User: How does a small binder grip a helical surface where greasy and aromatic side chains lie among charged ones? The target is the RNA polymerase sigma-70 factor from Pedobacter, and the binder is a 63-residue minibinder.

Target: MLRGKTHTESDSLLLAEMRSGSKAAFDLLYEKYKKDVYAEANKRLHDPELAQDITQDVFTSLWLKGNHQEIANLPGYLFISIRNLVLRSIARQDKFVPMQELLTDLLESKERPDQQMLYKELLEAYEAIVNNLPDQQRIIYKMRYTENRSPEEIAELLNLSPKTVRNHLGKALASLKSAMMIIHILIYLSGEQ

Starting binder: MKLSPKEALELFFFIFYFGVLILKAAASSGSSKEEYDEALDAYLDAIDDFFDEIEEEDEEEDE

Folding the sequences together gives this model.
Amino acid sequence: MLRGKTHTESDSLLLAEMRSGSKAAFDLLYEKYKKDVYAEANKRLHDPELAQDITQDVFTSLWLKGNHQEIANLPGYLFISIRNLVLRSIARQDKFVPMQELLTDLLESKERPDQQMLYKELLEAYEAIVNNLPDQQRIIYKMRYTENRSPEEIAELLNLSPKTVRNHLGKALASLKSAMMIIHILIYLSGEQ
Amino acid sequence: MKLSPKEALELFFFIFYFGVLILKAAASSGSSKEEYDEALDAYLDAIDDFFDEIEEEDEEEDE
Repeated sequence: MLRGKTHTESDSLLLAEMRSGSKAAFDLLYEKYKKDVYAEANKRLHDPELAQDITQDVFTSLWLKGNHQEIANLPGYLFISIRNLVLRSIARQDKFVPMQELLTDLLESKERPDQQMLYKELLEAYEAIVNNLPDQQRIIYKMRYTENRSPEEIAELLNLSPKTVRNHLGKALASLKSAMMIIHILIYLSGEQ
Repeated sequence: MKLSPKEALELFFFIFYFGVLILKAAASSGSSKEEYDEALDAYLDAIDDFFDEIEEEDEEEDE
């Protein structure tokens, strides 16, 4: 898995040689990482031909941009590059790979009824967290994340300043993050028993 | 990175759900305390990274 890989001294040496213009160094980095990049792209796209195109674009970007900057974490750089190119591909082509569909595919590959039940329980926990937000935060959060409205649109609709809307969104997101972390800590603690 | 708000919410559930799965699997498998602590730390870091991305102003290039 690309995200779990560690930047090696060999990566540093090859990146330095590539910055000096060595195509051979670039080819070695390509061969080392191409399978992982392809797998990560296809996991999100479910389209082998598009995933191959994204893989080529990732390494083209590495060659063109990597020559102008030092990369301290190559696996991390590649992961971010894949994510950005996948998102741009989705936005440009009217072609959707909804995140819901990706999650469903992963759940089906596990084929466990308890995993579907867990997803439903987490969705209920999320809804409870949102419903416990202070009223103004809850309304603004739902307009942003359920109704897909911009902060400017929300400000206009509620007769608030955009700064006030952003403040409410920030507080709502902080509450959601805290609740999420607490739930995982509680699961962690229950597993210690 | 620029996700729609709906896409950001779906990625939130992906991270949330798989974090819970990883912790439950580690607890069930009899993993060492060190492995279990590392799983929690990795997941809390993923939560931090996710919220940093969705709270970020539009600082990414428009390219």

Advisor: It has to cover nonpolar patches without stranding charges. All structures and outcomes here come from computation, not experiment.

User: The first design makes the binder mutations K24L and E63K. Lys24 grazes target Leu118 and Ile187, while Glu63 has no steady contact.

Advisor: The pair is predicted to be tolerated. Leu24 rests on target Ile187 and Lys63 stays free. With no clear gain, the starting design remains the parent.

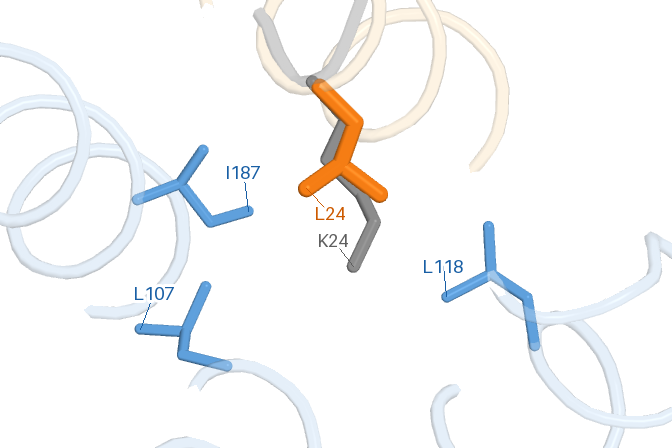
K24L is shown near target Leu107, Leu118 and Ile187, with the old side chain gray, the new orange and target residues blue. Here and below, any dashes link polar atoms that lie close in one sampled model; only those that persist from model to model count as bonds in the text.

User: What about K6E, D37Y, L40A and E53L? Lys6 brushes target Tyr145 and Asn148, Asp37 hydrogen-bonds to Tyr188, Leu40 lies against His184 and Tyr188, and Glu53 has no steady partner.

Advisor: This design comes out behind in the prediction, with no reliable placement on the target. Disturbing two partners of target Tyr188 may be responsible, though no mutation is isolated.

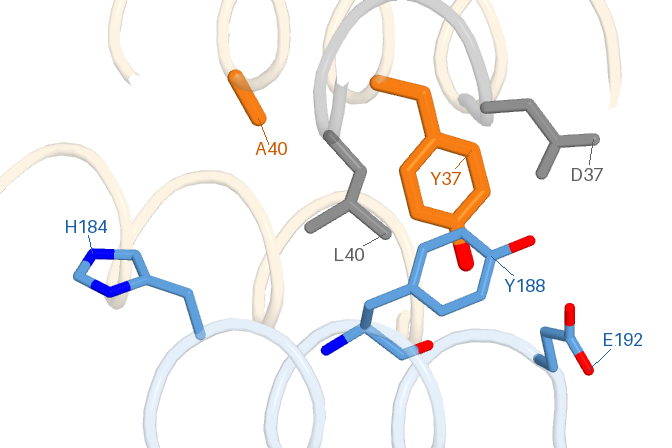
D37Y and L40A are overlaid on the parent's pose near target His184, Tyr188 and Glu192.

User: And E53Q alone, at that unengaged glutamate?

Advisor: It is predicted to be tolerated. Gln53 reaches target Gln93 without clear benefit, so the parent stays.

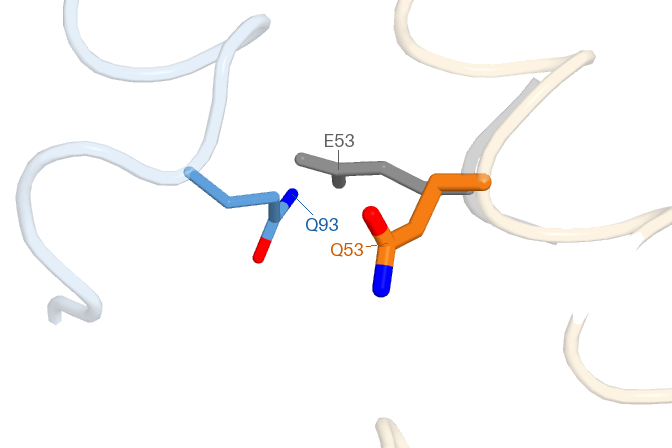
E53Q is shown with target Gln93.

User: Tyr43, in the binder's second helix, also lacks a steady contact. What does Y43N do?

Advisor: It is predicted to be strongly advantageous and becomes the parent. Asn43 settles against target His184. A small polar side chain probably fits beside that imidazole better than a bulky ring.

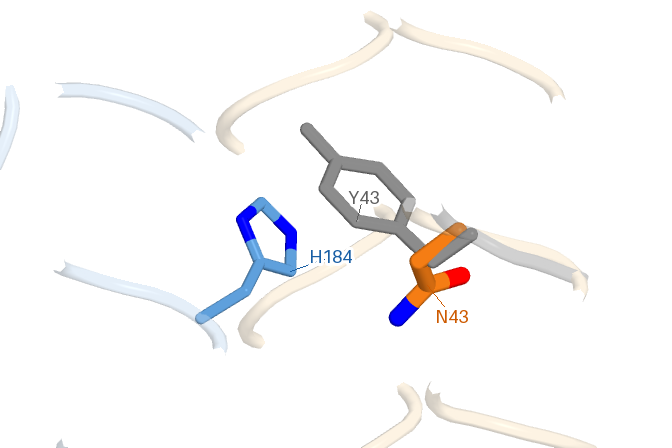
Y43N is shown with target His184.

User: What of A27V, where the first helix skims target Gly191?

Advisor: The prediction is essentially unchanged. Val27 sits more fully on that glycine, apparently adding little, and is not kept.

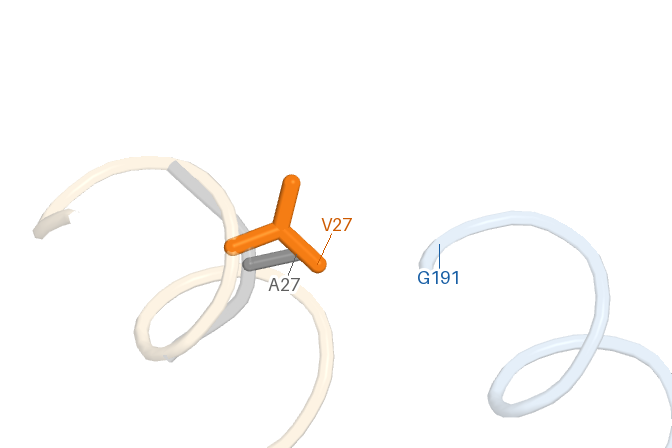
A27V is shown with target Gly191.

User: Next come L9F, F12Y, I15P and D48A. Leu9 touches target Tyr126, Phe12 covers Tyr126, Leu176 and Met180, Ile15 meets Met180, and Asp48 pairs with Lys177.

Advisor: This is a poorer predicted binder. The pose shifts: Phe9 moves to target Tyr119 and Leu123, Tyr12 to Tyr145, and Pro15 to Leu87. The salt bridge is gone, and proline may distort the helix, but the causes cannot be separated.

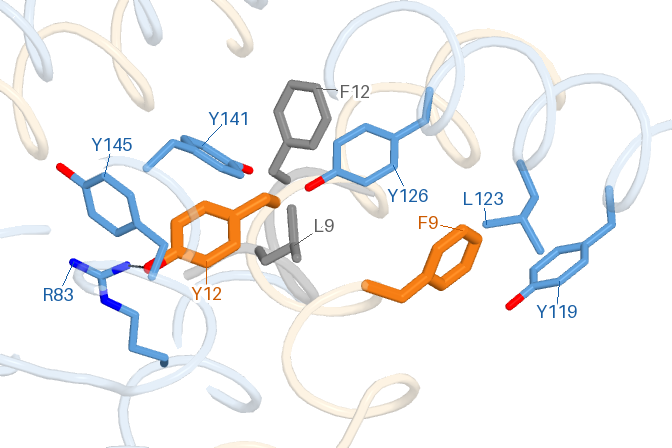
F12Y and L9F are shown near target Tyr119, Leu123, Tyr126 and Tyr145.

User: How about L21I, L23R, K24D and E59F? Leu21 touches target Leu118, and Leu23 touches His184 and Ile187. In this parent, Lys24 hydrogen-bonds to the backbone of target Leu106 and Ser109, and Glu59 grazes Arg166.

Advisor: The set is predicted to be severely damaging. Arg23 leaves target His184 for Ile187 and Tyr188, Asp24 loses contact, Ile21 moves to Phe79, and Phe59 finds Arg166 and Leu169. Placing a charge at nonpolar position 23 is one plausible cost.

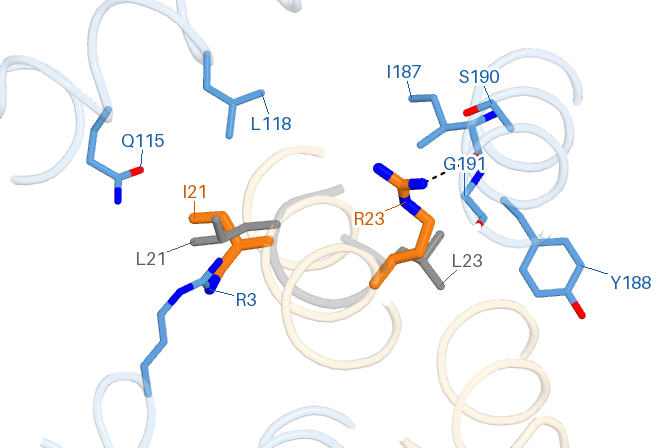
L23R and L21I are shown near target Leu118, Ile187 and Tyr188.

User: And A8Q with E59G? The old residues only brush target Tyr145 and Arg166, respectively.

Advisor: They are predicted to be tolerated, and the parent stands. Gln8 still skims target Tyr145 and Gly59 has no steady contact, suggesting that both positions are peripheral.

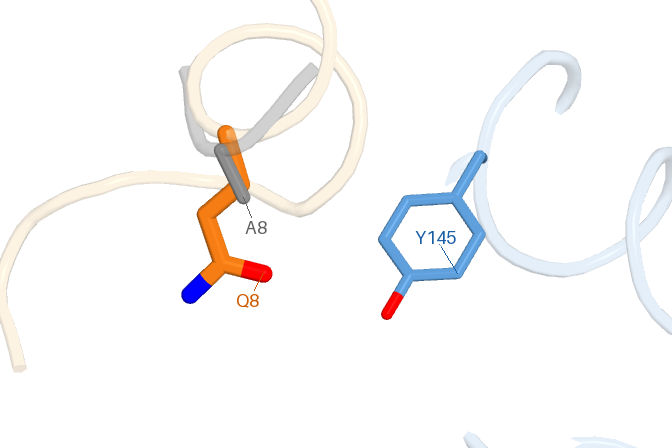
A8Q is shown with target Tyr145.

User: Consider A25Y, L44W, I47R and D52E. Ala25 touches target Arg112, Leu44 touches Met181, Ile47 spans Met180, Met181 and His184, and Asp52 grazes Lys177.

Advisor: The design falls far behind in the prediction, and no dependable pose emerges. Bulk and charge against the target's methionines are likely problems, though neither is tested alone.

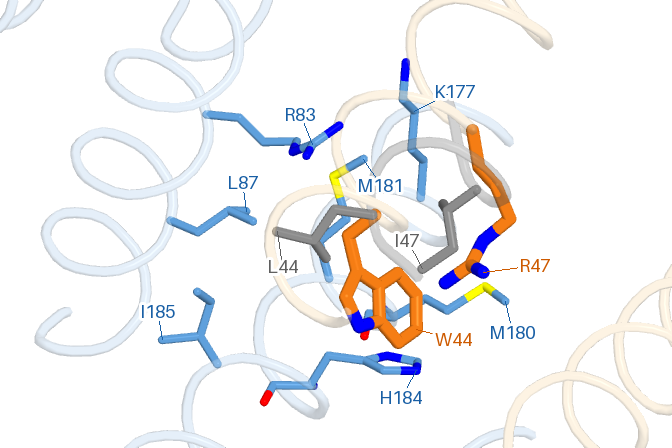
L44W and I47R are overlaid on the parent's pose near target Met180, Met181 and His184.

User: What does L23E do to the leucine contact with target His184 and Ile187?

Advisor: It is predicted to be damaging. Glu23 hydrogen-bonds to target His184, but loses Ile187 as the pose shifts. The polar bond apparently cannot replace nonpolar packing.

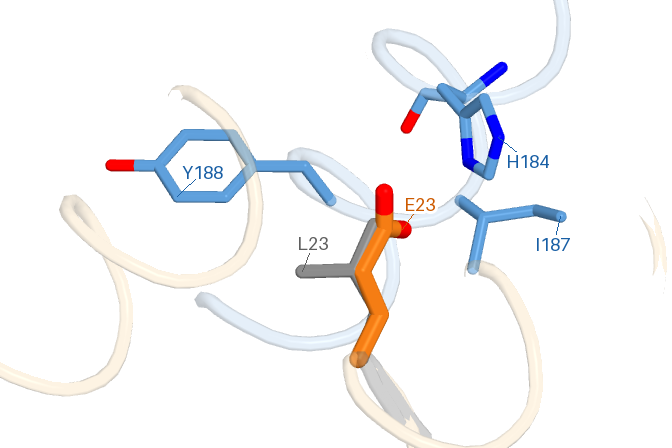
L23E is shown with target His184, Ile187 and Tyr188.

User: And L23F at that same leucine, with E59Q beside target Arg166?

Advisor: This is a much poorer predicted binder. Phe23 lies on target Ile187 and Tyr188 but leaves His184, and Gln59 is unengaged. Since glycine at 59 is tolerated in another pair, the ring is the likelier cause: shape seems to matter as well as greasiness.

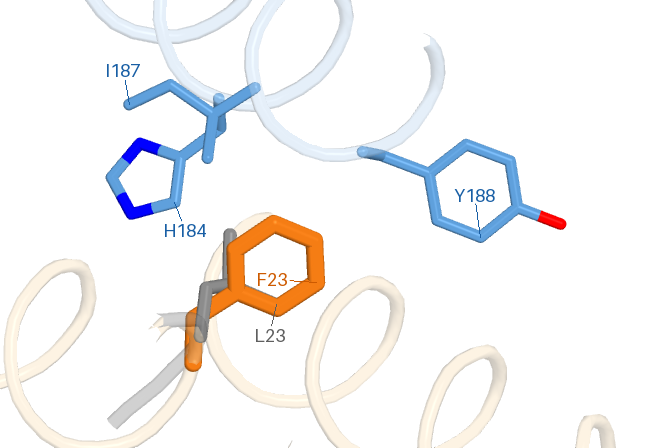
L23F is shown with target His184, Ile187 and Tyr188.

User: Binder Leu40 nestles among target His184, Ile185 and Tyr188. What about L40W?

Advisor: The predicted damage is large. Trp40 keeps target His184 and Tyr188 but loses Ile185, while binder Phe12 and Leu23 also lose contacts. The indole probably crowds the interface.

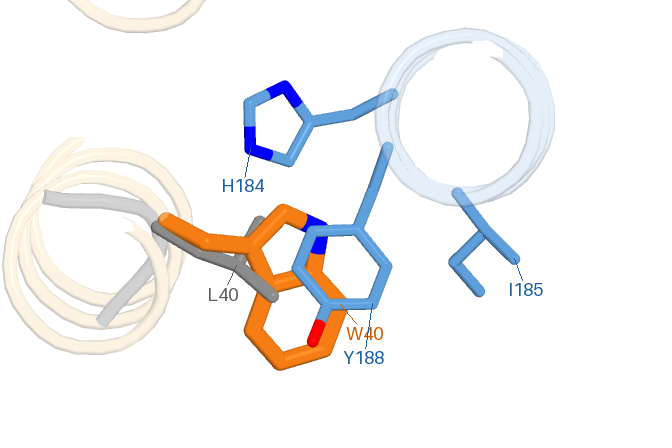
L40W is shown with target His184, Ile185 and Tyr188.

User: How do L9M and F14R fare? Leu9 rests on target Tyr126, and Phe14 has no steady partner.

Advisor: They come out ahead in the prediction and form the new parent. Met9 reaches target Tyr145 and Leu176, while Arg14 skims Tyr119. Methionine's flexibility may help, as may replacing an idle greasy ring, but the credit is shared.

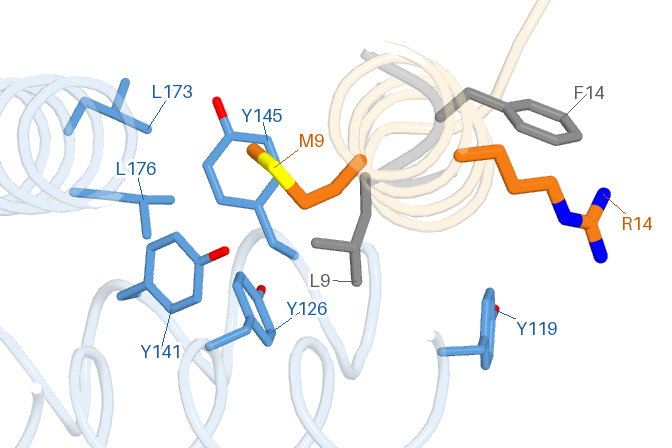
L9M and F14R are shown near target Tyr119, Tyr126, Tyr145 and Leu176.

User: Then R14W and A25K? Arg14 has only that glancing contact, and Ala25 now has no steady one.

Advisor: The pair comes out behind in the prediction. Trp14 finds target Leu107 and Lys110, and Lys25 stays free. The pose shifts and binder Lys24 loses its hydrogen bonds to the target backbone, which may outweigh the new packing.

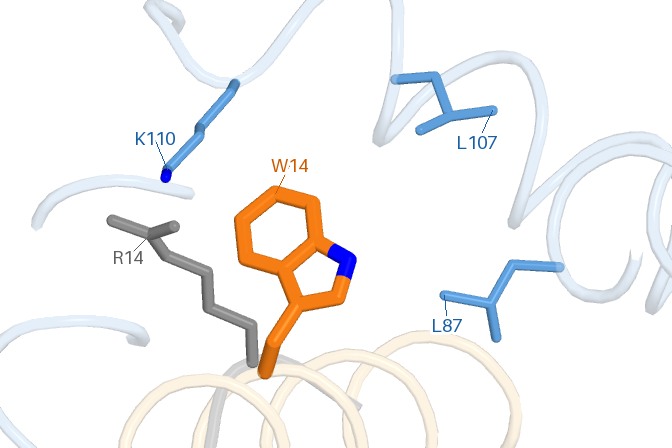
R14W is shown with target Leu87, Leu107 and Lys110.

User: What about I47M and D48R? Ile47 lies on target Met180 and Met181, while Asp48 forms salt bridges with Arg83 and Lys177.

Advisor: Together they are predicted to be damaging. Met47 keeps both methionines and adds target His184, but Arg48 forms neither bridge, and the pose moves. Putting a positive charge beside positive partners is the likelier cost.

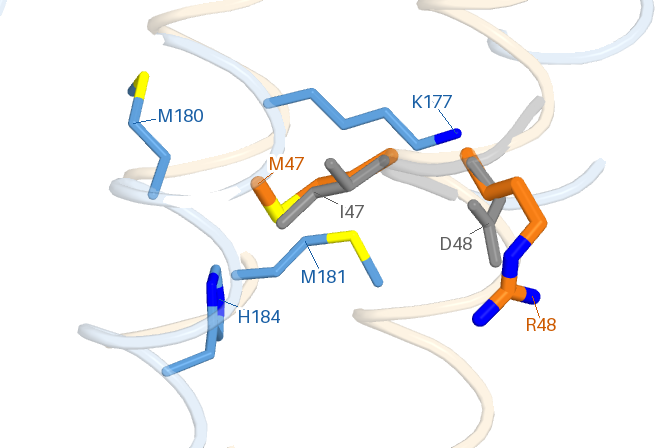
I47M and D48R are shown with target Lys177, Met180, Met181 and His184.

User: And V20A, S28A, I54A and D58I? Val20 touches target Leu118, Leu122, His184 and Ile187, Ser28 grazes Lys110 and Arg112, Ile54 meets Tyr145, and Asp58 pairs with Arg144.

Advisor: This is a better predicted binder and becomes the parent. In a shifted pose, Ile58 lies against target Arg166 and Leu169, with a backbone hydrogen bond to Arg166. The three alanines touch little or nothing. Smaller side chains may let the helices resettle, though no mutation can be credited alone.

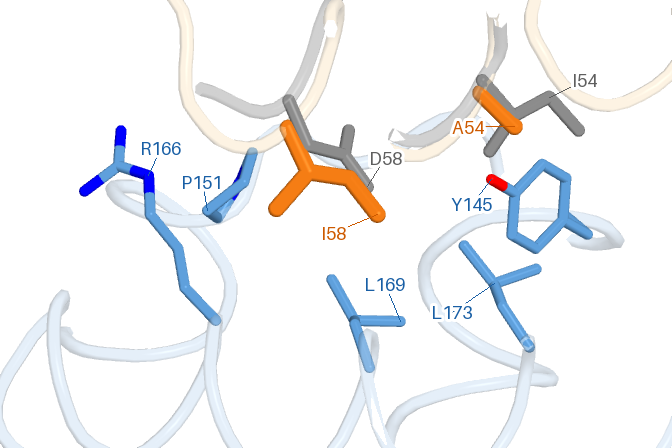
D58I and I54A are shown near target Tyr145, Arg166, Leu169 and Leu173.

User: Which design is best overall?

Advisor: That one, which is far ahead of the start in the prediction. It carries L9M, F14R, V20A, S28A, Y43N, I54A and D58I.

Final binder: MKLSPKEAMELFFRIFYFGALILKAAAASGSSKEEYDEALDANLDAIDDFFDEAEEEIEEEDE

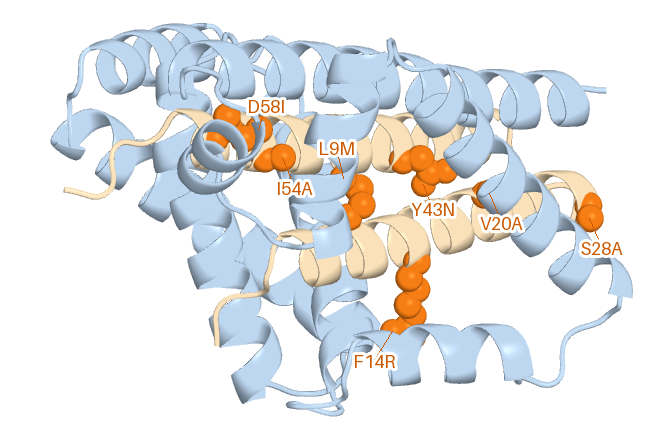
The final complex is shown with the target pale blue, the binder pale orange and mutated side chains as orange spheres.

User: What does this target want from a binder?

Advisor: The predictions favor a nonpolar core with well-placed polar partners. Binder Phe12, Phe13, Phe16, Tyr17 and Phe51 provide aromatic cover for target Leu118, Leu122, Tyr126, Leu176 and Met180, although most are never varied. Around target His184, the preference is for leucines at binder positions 23 and 40 and for Asn43, which hydrogen-bonds to the histidine in the final model.

Aliphatic Leu44 and Ile47 suit target Met181, acidic Asp48 suits Lys177, and binder Lys33 and Asp37 hydrogen-bond to target Tyr188. Binder Met9 and Ile58 add nonpolar contacts, though each is supported only in combination.

The predictions disfavor charge or a ring at binder position 23 and tryptophan at 40. Less certainly, they argue against proline at 15, tryptophan at 14 or 44, and arginine at 47 or 48.